# Nanobody substitutions against a DUF3168 domain-containing protein

Target, a DUF3168 domain-containing protein from Actinomycetes: MRAHMEAVKALLAPLGRDVWFIDVPEGRPIAYPYIILWSSTGRMISETLCGTQSDLDDLLGVTCVGVSPEAVWSVSSLVRAALIDKHPQVDGRYVAELRLYDSQNVQADGDVTLPNSNRHPYFGVDLYSLRSTPA

Starting nanobody, numbered sequentially like the target: QVQLVESGGGLVQAGGSLRLSCAASGFISSLSFMHWYRQAPGKEREWVAAIFRAGSRTHYADSVKGRFTISRDNAKNTVYLQMNSLKPEDTAVYYCNVFNIEGPPRISDYWGQGTQVTVSS

Predicted starting complex, target first:
């Protein structure tokens, strides 16, 4: 799973945005817009201990965060262009092309306030099908 | 806040069946992911099955494939685990888990208190 997440992050590198796994680090300035990658279950990390990593069939979550709905729409469009129909490169594995599975509409994060403001950031969530087999 | 309550556990003979239920309250995300885990005495908690609320995709650990079926009723906010052809090795406390997307950077795990399943030989 970590190798798959790194491969997806590599596909996003040209966007020049911060990409975090699961959580944004505490205590550092937030650079908007940014992207969070996550696995729907965390199952891949747990299954490594059980030796069930021969095949992967999971949902990759991609959260895009911006200072406005328009910023989120803009960065999510770039993310979709970078990921849809692409094969993340993982040594020793065949990874099927990424496909958009579902998405959540853009909404405000009411629990976070932008610096020096009463306004909130916005976010949207895309789910991609992530399938991988040993090569 | 999401609260999860498991039910349907009990004592059953090998080869028998049980149906577990997990009722959720306060659960609103269409993109949430619902799981069953189990923990036998003295062992690590292990993943059993997953279902995506937004779709029909299901996934199973190899140890339960063909014997267990996960399903959901979104109107009741309830997830089920139908366990058939039970073996003594299936004896464990079964936990419901919800992986809920509430907002960045917050992705929250919720756990129930568990229901005991005991399979006698």
């Amino acid at each position: 799973m970590r190798a798959h997440m790194e491969a997806v992050k590599a596909l996003l590198a040209p966007l020049g945005r911060d990409v975090w796994f699961i959580d944004v680090p505490e205590g550092r300035p937030i650079a908007y817009p940014y992207i969070i990658l996550w696995s729907s279950t965390g199952r891949m990390i747990s299954e490594t201990l059980c030796g069930t990593q021969s095949d992967l069939d999971d949902l990759l979550g991609v959260t895009c965060v911006g200072v406005s709905p328009e910023a989120v729409w803009s960065v999510s469009s770039l993310v979709r262009a970078a990921l849809i129909d692409k094969h993340p490169q993982v040594d020793g594995r065949y990874v099927a092309e990424l496909r958009l599975y579902d998405s959540q509409n853009v909404q405000a994060d009411g629990d976070v306030t932008l610096p020096n403001s009463n306004r909130h950031p916005y976010f949207g969530v895309d789910l991609y099908s992530l399938r991988s087999t040993p090569a | 806040q999401v609260q999860l309550v498991e039910s349907g556990g009990g004592l059953v003979q090998a080869g028998g069946s049980l149906r577990l239920s997990c009722a959720a309250s306060g659960f609103i995300s269409s993109l949430s992911f619902m799981h069953w885990y189990r923990q036998a005495p003295g062992k690590e908690r292990e993943w059993v099955a997953a279902i995506f609320r937004a779709g029909s995709r299901t996934h199973y650990a190899d140890s339960v494939k063909g014997r267990f079926t996960i399903s959901r009723d979104n109107a009741k906010n309830t997830v089920y685990l139908q366990m058939n052809s039970l073996k003594p090795e299936d004896t464990a406390v079964y936990y419901c888990n919800v992986f809920n997307i509430e907002g960045p950077p917050r992705i929250s795990d919720y756990w129930g208190q568990g229901t005991q399943v005991t399979v006698s030989s």

All structures and binding changes here are computational predictions, not measurements.

## L31→R + R57→N + R106→L

This variant's affinity for the target is estimated to be lower than that of the starting nanobody, our initial baseline. The substitutions add a positive charge to CDR1 and remove one each from CDR2 and CDR3. Neither sequence can be placed reliably on the target, so contacts cannot explain the decline.

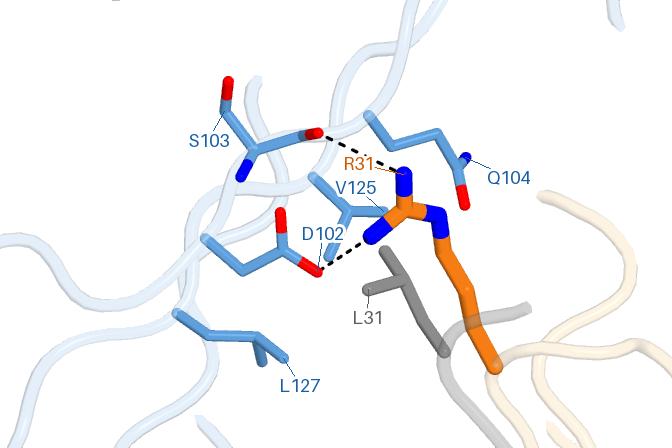
L31→R with target D102, S103, Q104, V125 and L127; close-ups show the old side chain in gray, the new one in orange and target residues in blue. Only one of the repeated predictions is pictured each time, with dashes for its possible hydrogen bonds; only those that persist from model to model count as bonds in the text.

## F99→G + I101→V + P104→A

The predicted affinity of this variant, set against the baseline, comes out behind. CDR3 gives up an aromatic ring, some aliphatic bulk and a rigid proline. That could leave a floppier loop with less surface to bury, but the binding mode remains too uncertain to tell.

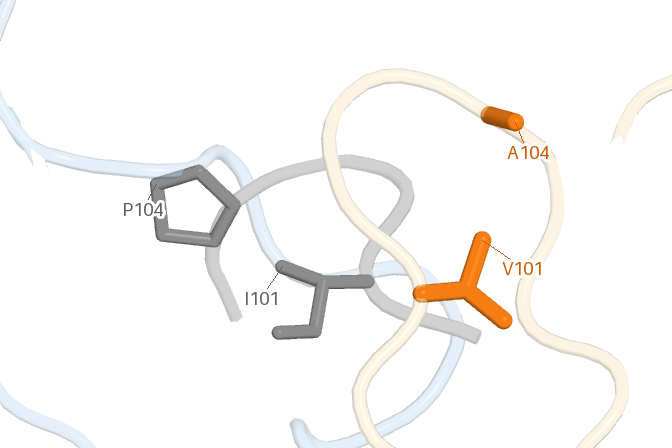
P104→A and I101→V, with the old binder laid onto the new pose and no target residue near enough to draw.

## G103→N

For G103→N, the model expects binding to fall. Glycine permits backbone angles that other residues find costly, so asparagine may constrain CDR3, although there is no dependable pose to check this against.

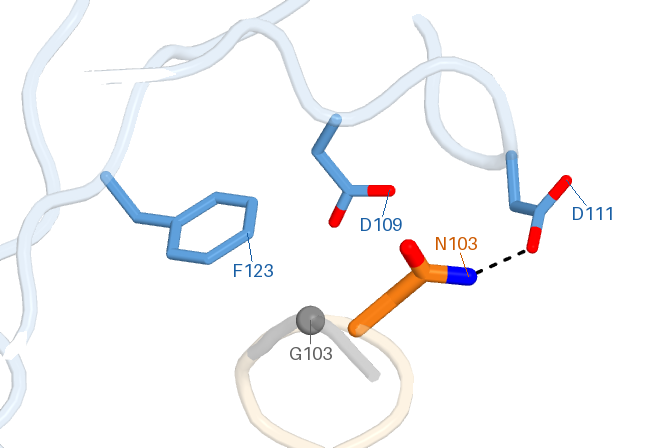
G103→N with target D109, D111 and F123.

## G55→R + F99→E + P105→V

Affinity is estimated to be lower than the baseline's. CDR2 gains a positive charge, while CDR3 trades a ring for an acid and loses a proline. The placement is still unresolved, leaving the cause open and the starting sequence as the baseline.

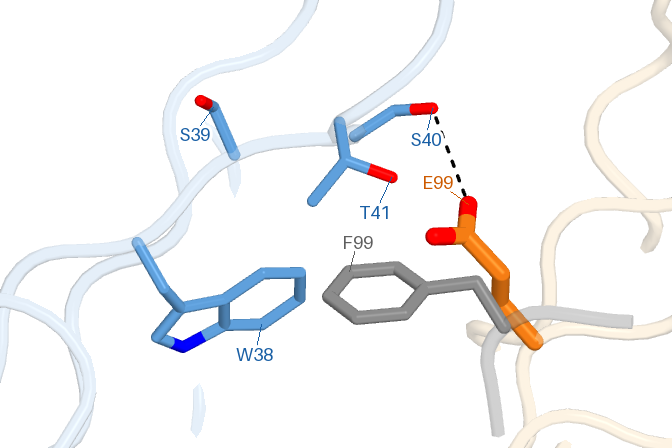
F99→E with target W38, S39, S40 and T41.

## F52→Y

The F52→Y variant comes out ahead in predicted affinity. With one hydroxyl added to CDR2, the nanobody now has a well-defined pose. Its Y52 rests against target L59, Y101 and L127 and hydrogen-bonds to target D102.

Tyrosine suits a spot where a hydrophobic patch borders an acid: the ring covers the patch while the hydroxyl reaches the polar partner. That extra bond plausibly helps fix the orientation. This design becomes the baseline.

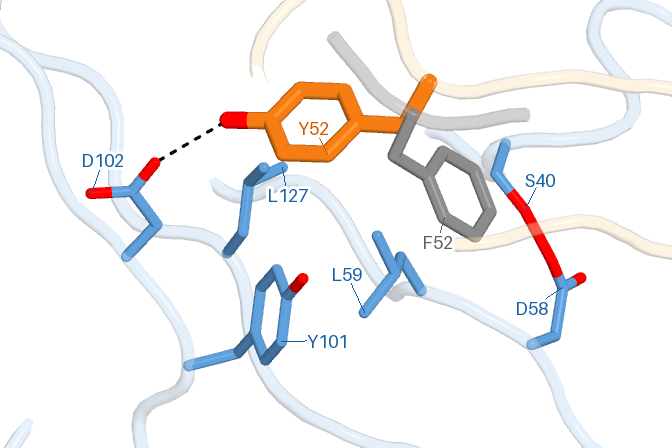
F52→Y with target S40, D58, L59, Y101, D102 and L127.

## S29→R + F99→L + P104→A

For this combination, the model expects binding to hold. In CDR1, S29 only grazes target Q104, and arginine finds no lasting partner. In CDR3, leucine at 99 contacts target S40 in place of W38 and G42. A104 keeps proline's contacts with target V65 and F123, and its backbone hydrogen-bonds to target D109.

Nearby, binder P105 gains target I36, while binder I107 and D109 lose target R43. Gains and losses may cancel, and the baseline is unchanged.

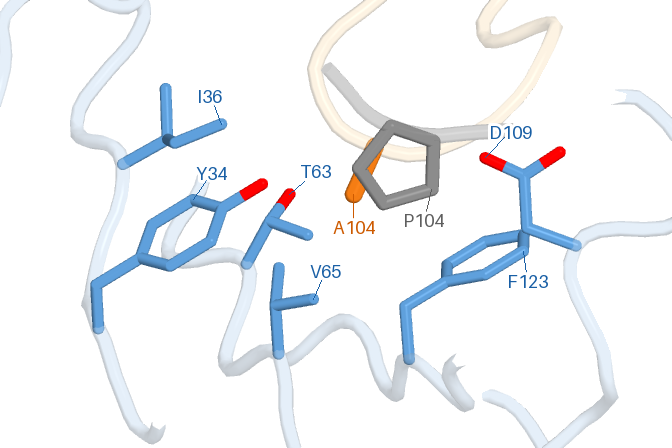
P104→A with target Y34, I36, T63, V65, D109 and F123.

## L31→F + P104→F

This variant is estimated to bind more weakly than the baseline. F31 extends leucine's contacts with target Q104 and V125 to D102, S103 and L127. F104 reaches target V24, Y34 and I36, keeps V65 and makes a backbone hydrogen bond to D109, but leaves F123.

Meanwhile, binder Y37 and I107 lose hydrogen bonds to target T41 and R43, and binder P105 loses target V24. The larger rings may displace their neighbors, so touching more of the target need not mean fitting it better. Neither is kept.

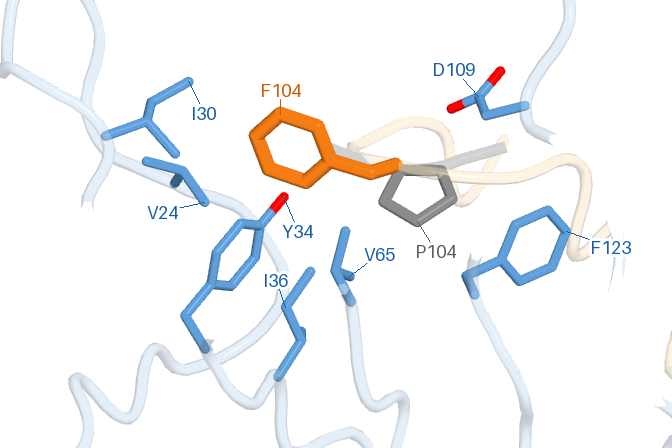
P104→F with target V24, I30, Y34, I36, V65, D109 and F123.

## F33→I

Set against the baseline, F33→I comes out behind in predicted affinity. The CDR1 phenylalanine lies against target W38, S40 and L59, and with isoleucine the pose becomes uncertain. Both side chains are hydrophobic, so shape probably matters: a branched chain cannot cover this surface as a flat ring does.

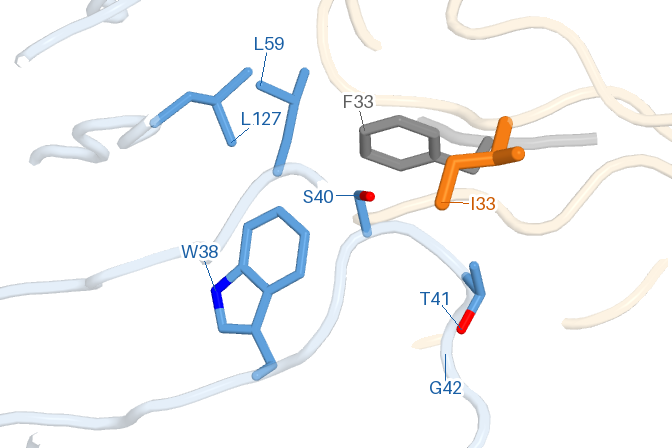
F33→I with target W38, S40, T41, G42, L59 and L127.

## Y52→F + F99→H

Here the model expects binding to fall sharply. Y52→F removes the hydroxyl that bonds to target D102, and F99→H puts a smaller, polar ring where phenylalanine meets target W38 and G42. The pose is no longer reliable, and this design alone cannot divide the loss between the substitutions.

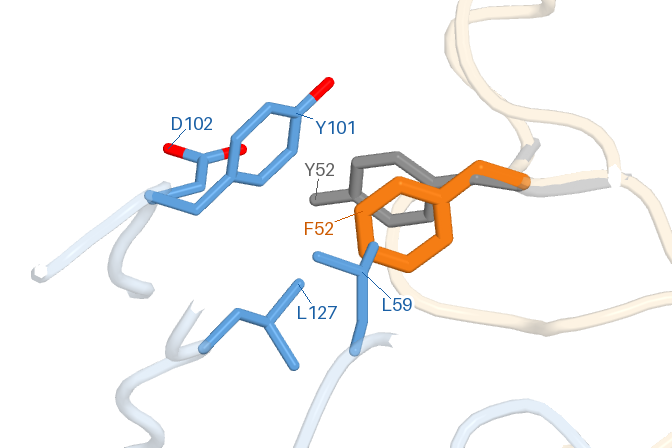
Y52→F with target L59, Y101, D102 and L127, the variant laid onto the earlier design's pose.

## Y52→G + G103→I

Affinity is estimated to be far lower than the baseline's. Glycine at 52 gives up both the ring against target L59, Y101 and L127 and the bond to D102. Isoleucine adds bulk where binder G103 just brushes target D109 and F123. Either could contribute to the loss of a defined pose.

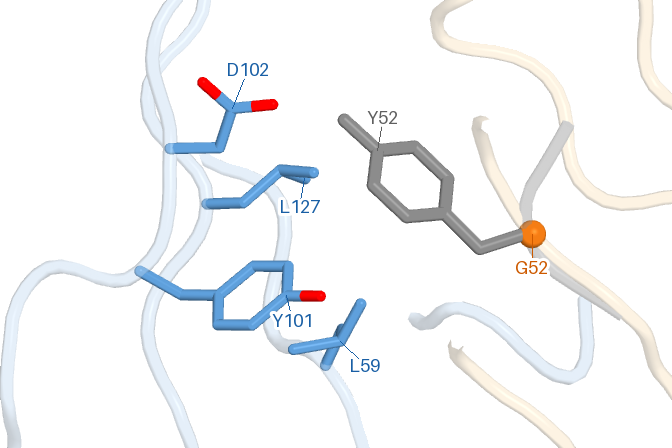
Y52→G with target L59, Y101, D102 and L127, the variant laid onto the earlier design's pose.

## F99→H

The predicted affinity of F99→H alone comes out behind the baseline's. This substitution is enough to unsettle the pose, suggesting that the surface at target W38 and G42 prefers a nonpolar partner. The decline is smaller than for Y52→F + F99→H, which again points to the value of the Y52 hydroxyl.

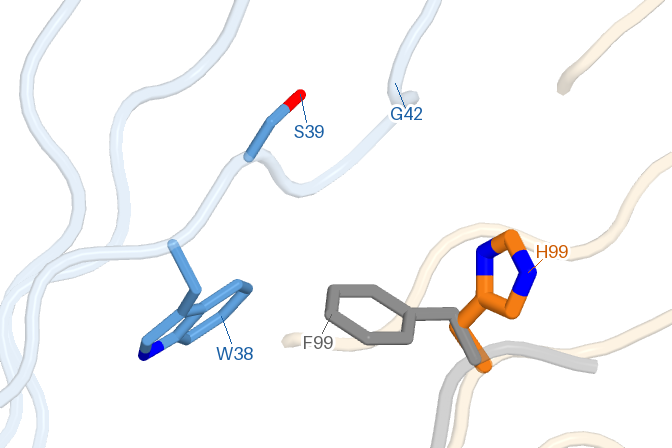
F99→H with target W38, S39 and G42.

## A50→P + Y52→R + F99→M

For this design, the model expects binding to drop. Binder A50 has no consistent target contact, but proline could distort the backbone leading into CDR2. Arginine at 52 might in principle pair with target D102, yet it lacks tyrosine's ring, and methionine removes the ring beside target W38. No trustworthy pose emerges to separate these effects, so the F52→Y design remains the baseline.

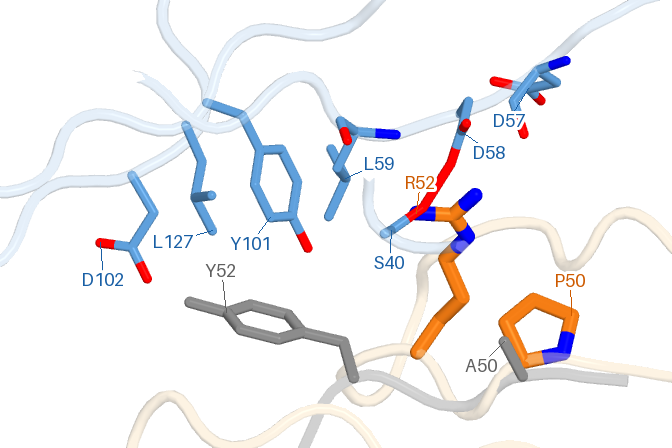
Y52→R and A50→P with target S40, D57, D58, L59, Y101, D102 and L127, the variant laid onto the earlier design's pose.

## I101→L + P105→S + I107→F

This variant's affinity is estimated to be higher than the baseline's. In CDR3, L101 keeps isoleucine's contact with target W38. S105 only skims target I22, D23, V24 and I36, where proline sat against V24. F107 retains target W38 and adds I22, though the backbone hydrogen bond to R43 disappears.

Elsewhere, binder H59 gains target D57, binder Y37 and D109 lose target T41 and R43, and binder R57 comes near the like-charged target R131. Better hydrophobic coverage by F107 is a plausible source of the gain, but it is not tested alone. All three substitutions enter the baseline.

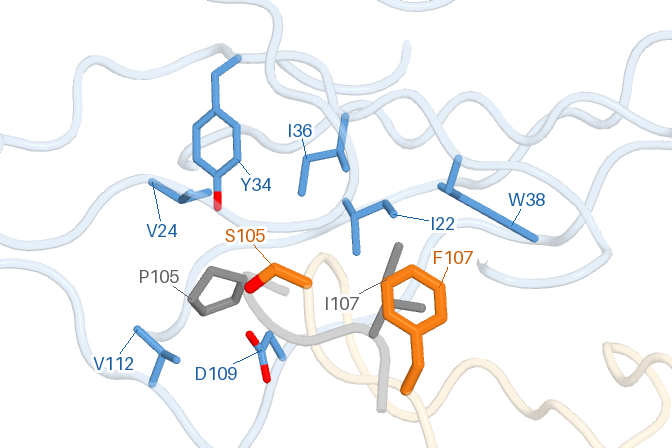
I107→F and P105→S with target I22, V24, Y34, I36, W38, D109 and V112.

## F33→H

In predicted affinity, F33→H comes out even with the baseline. Histidine gives up target W38 and L127, keeps L59, adds T41 and hydrogen-bonds to S40 through both side chain and backbone. Binder L31, H35 and R57 also gain hydrogen bonds, while binder Y52 loses its bond to target Q104 and R57 its bond to target S129.

Polar contacts seem to compensate for lost hydrophobic ones. Unlike isoleucine, histidine preserves a flat ring, which may be why it is tolerated. The baseline keeps F33.

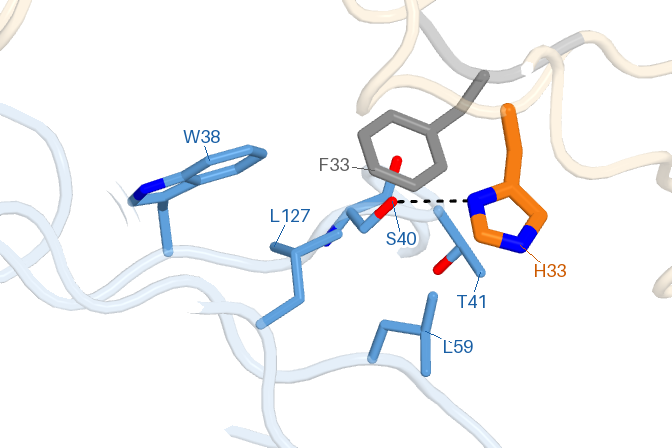
F33→H with target W38, S40, T41, L59 and L127.

## L31→H + S105→Y + R106→S

The model expects a steep fall in binding for this combination. Histidine replaces the leucine against target Q104 and V125, and tyrosine adds bulk near target V24 and I36. Serine cannot reproduce the salt bridges from binder R106 to target D109 and D111. Losing that charge pairing is a plausible cost, but the pose becomes uncertain and any of the substitutions could contribute. None is retained.

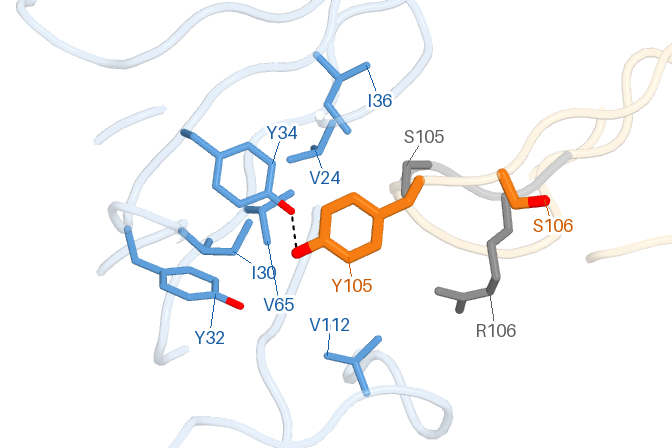
S105→Y and R106→S with target V24, I30, Y32, Y34, I36, V65 and V112.

## R57→Y + P104→A

This variant is estimated to bind more tightly than the baseline. In CDR2, R57 forms a salt bridge with target D57 and hydrogen bonds to D58 and S129, but sits near the positive target R131. Tyrosine gives up those interactions and the likely repulsion. It lies along target D57, D58 and L59, hydrogen-bonds to the D57 backbone, and uses its own backbone to bond to target Y101, as binder S56 now does too.

A104 keeps target V65, D109 and F123 and adds a backbone hydrogen bond to D109; unlike proline, alanine has an amide hydrogen to donate. These gains apparently outweigh the costs, which include binder H59 losing target D58 and binder L101 losing target W38. Both substitutions join the baseline, with their separate contributions unknown.

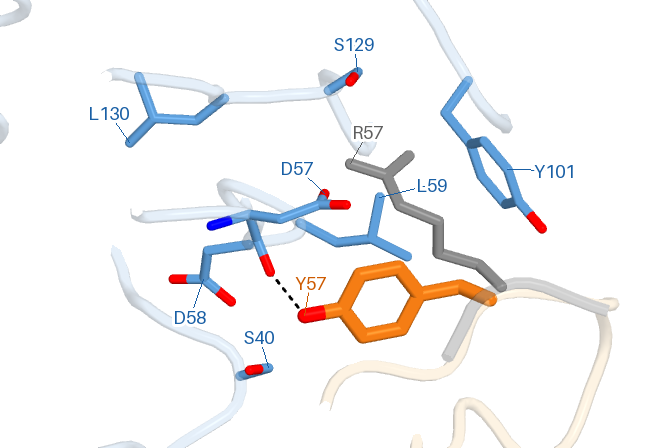
R57→Y with target S40, D57, D58, L59, Y101, S129 and L130.

## F99→S + S105→H

The predicted affinity of this variant comes out far behind the baseline's. Binder F99 spans target I22, W38, S40 and G42, whereas serine makes no stable contact. H105 settles against target I36, which serine only grazed. Despite new contacts from binder L31 and Y57, binder A104 loses target V65 and D109, and F107 loses target I22. The missing ring, the added bulk or both seem to unseat CDR3, and neither change is kept.

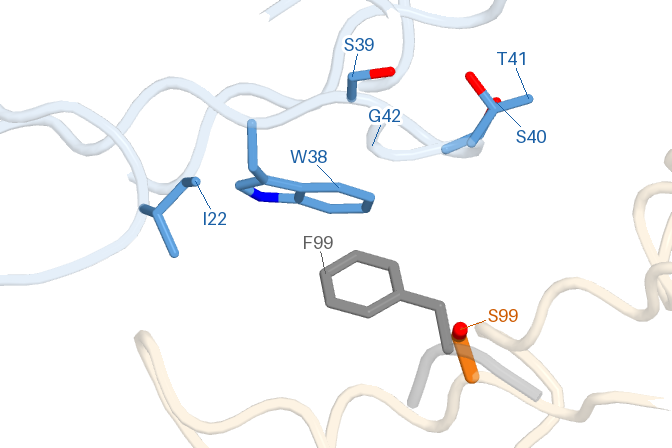
F99→S with target I22, W38, S39, S40, T41 and G42.

## G103→R

For G103→R, the model expects binding to fall. Where glycine makes only glancing contact with target D109 and F123, arginine lies against D109 and D111 and forms a salt bridge with D111. However, binder R106 loses its bridge to target D109. The arginines may compete for the same acidic patch. Since asparagine also fares poorly here, the loop may simply need glycine's small size or flexibility.

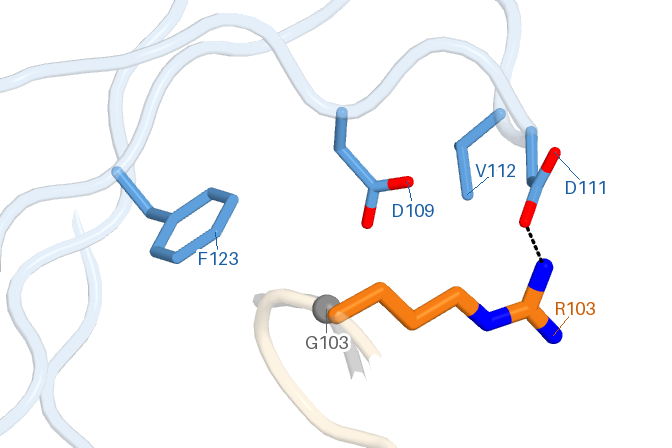
G103→R with target D109, D111, V112 and F123.

## The final design and what the target wants

The best design carries F52→Y + R57→Y + I101→L + P104→A + P105→S + I107→F. It has a confidently modelled interface and is predicted to bind far better than the starting nanobody.

Final sequence: QVQLVESGGGLVQAGGSLRLSCAASGFISSLSFMHWYRQAPGKEREWVAAIYRAGSYTHYADSVKGRFTISRDNAKNTVYLQMNSLKPEDTAVYYCNVFNLEGASRFSDYWGQGTQVTVSS

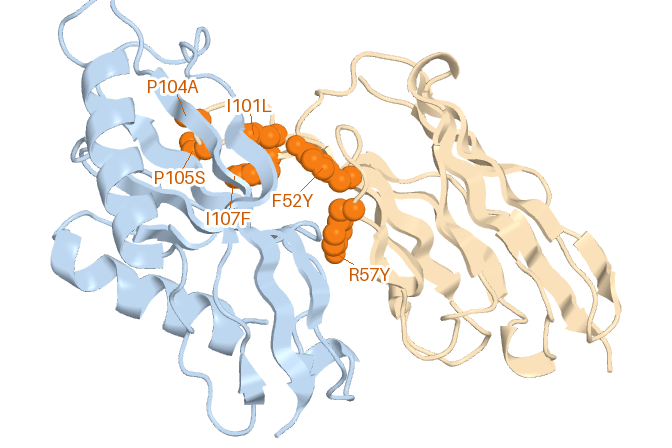
The whole final complex, with the target in pale blue, the binder in pale orange and side chains that differ from the start as orange spheres.

The predictions favor aromatic side chains over the target's hydrophobic patches. Binder Y52 has the clearest support, with its ring on target L59, Y101 and L127 and its hydroxyl by D102. Binder F33, F99 and F107 surround target W38. Position 33 accepts phenylalanine or histidine, while 99 favors a sizable nonpolar residue, with leucine tolerated in one combination.

Around this core, the favored design places binder L31 against target V125, a neutral Y57 along target D57 to L59, and R106 beside the acidic target D109 and D111. Framework Y37 and W111 rest on target M44. Residues 103 to 105 of the binder do best when small, although the evidence at 104 and 105 comes only from combinations.

The predictions argue against removing the Y52 hydroxyl, putting isoleucine at 33 or a polar residue at 99, replacing G103, or crowding the tip of CDR3 to gain contacts at its neighbors' expense.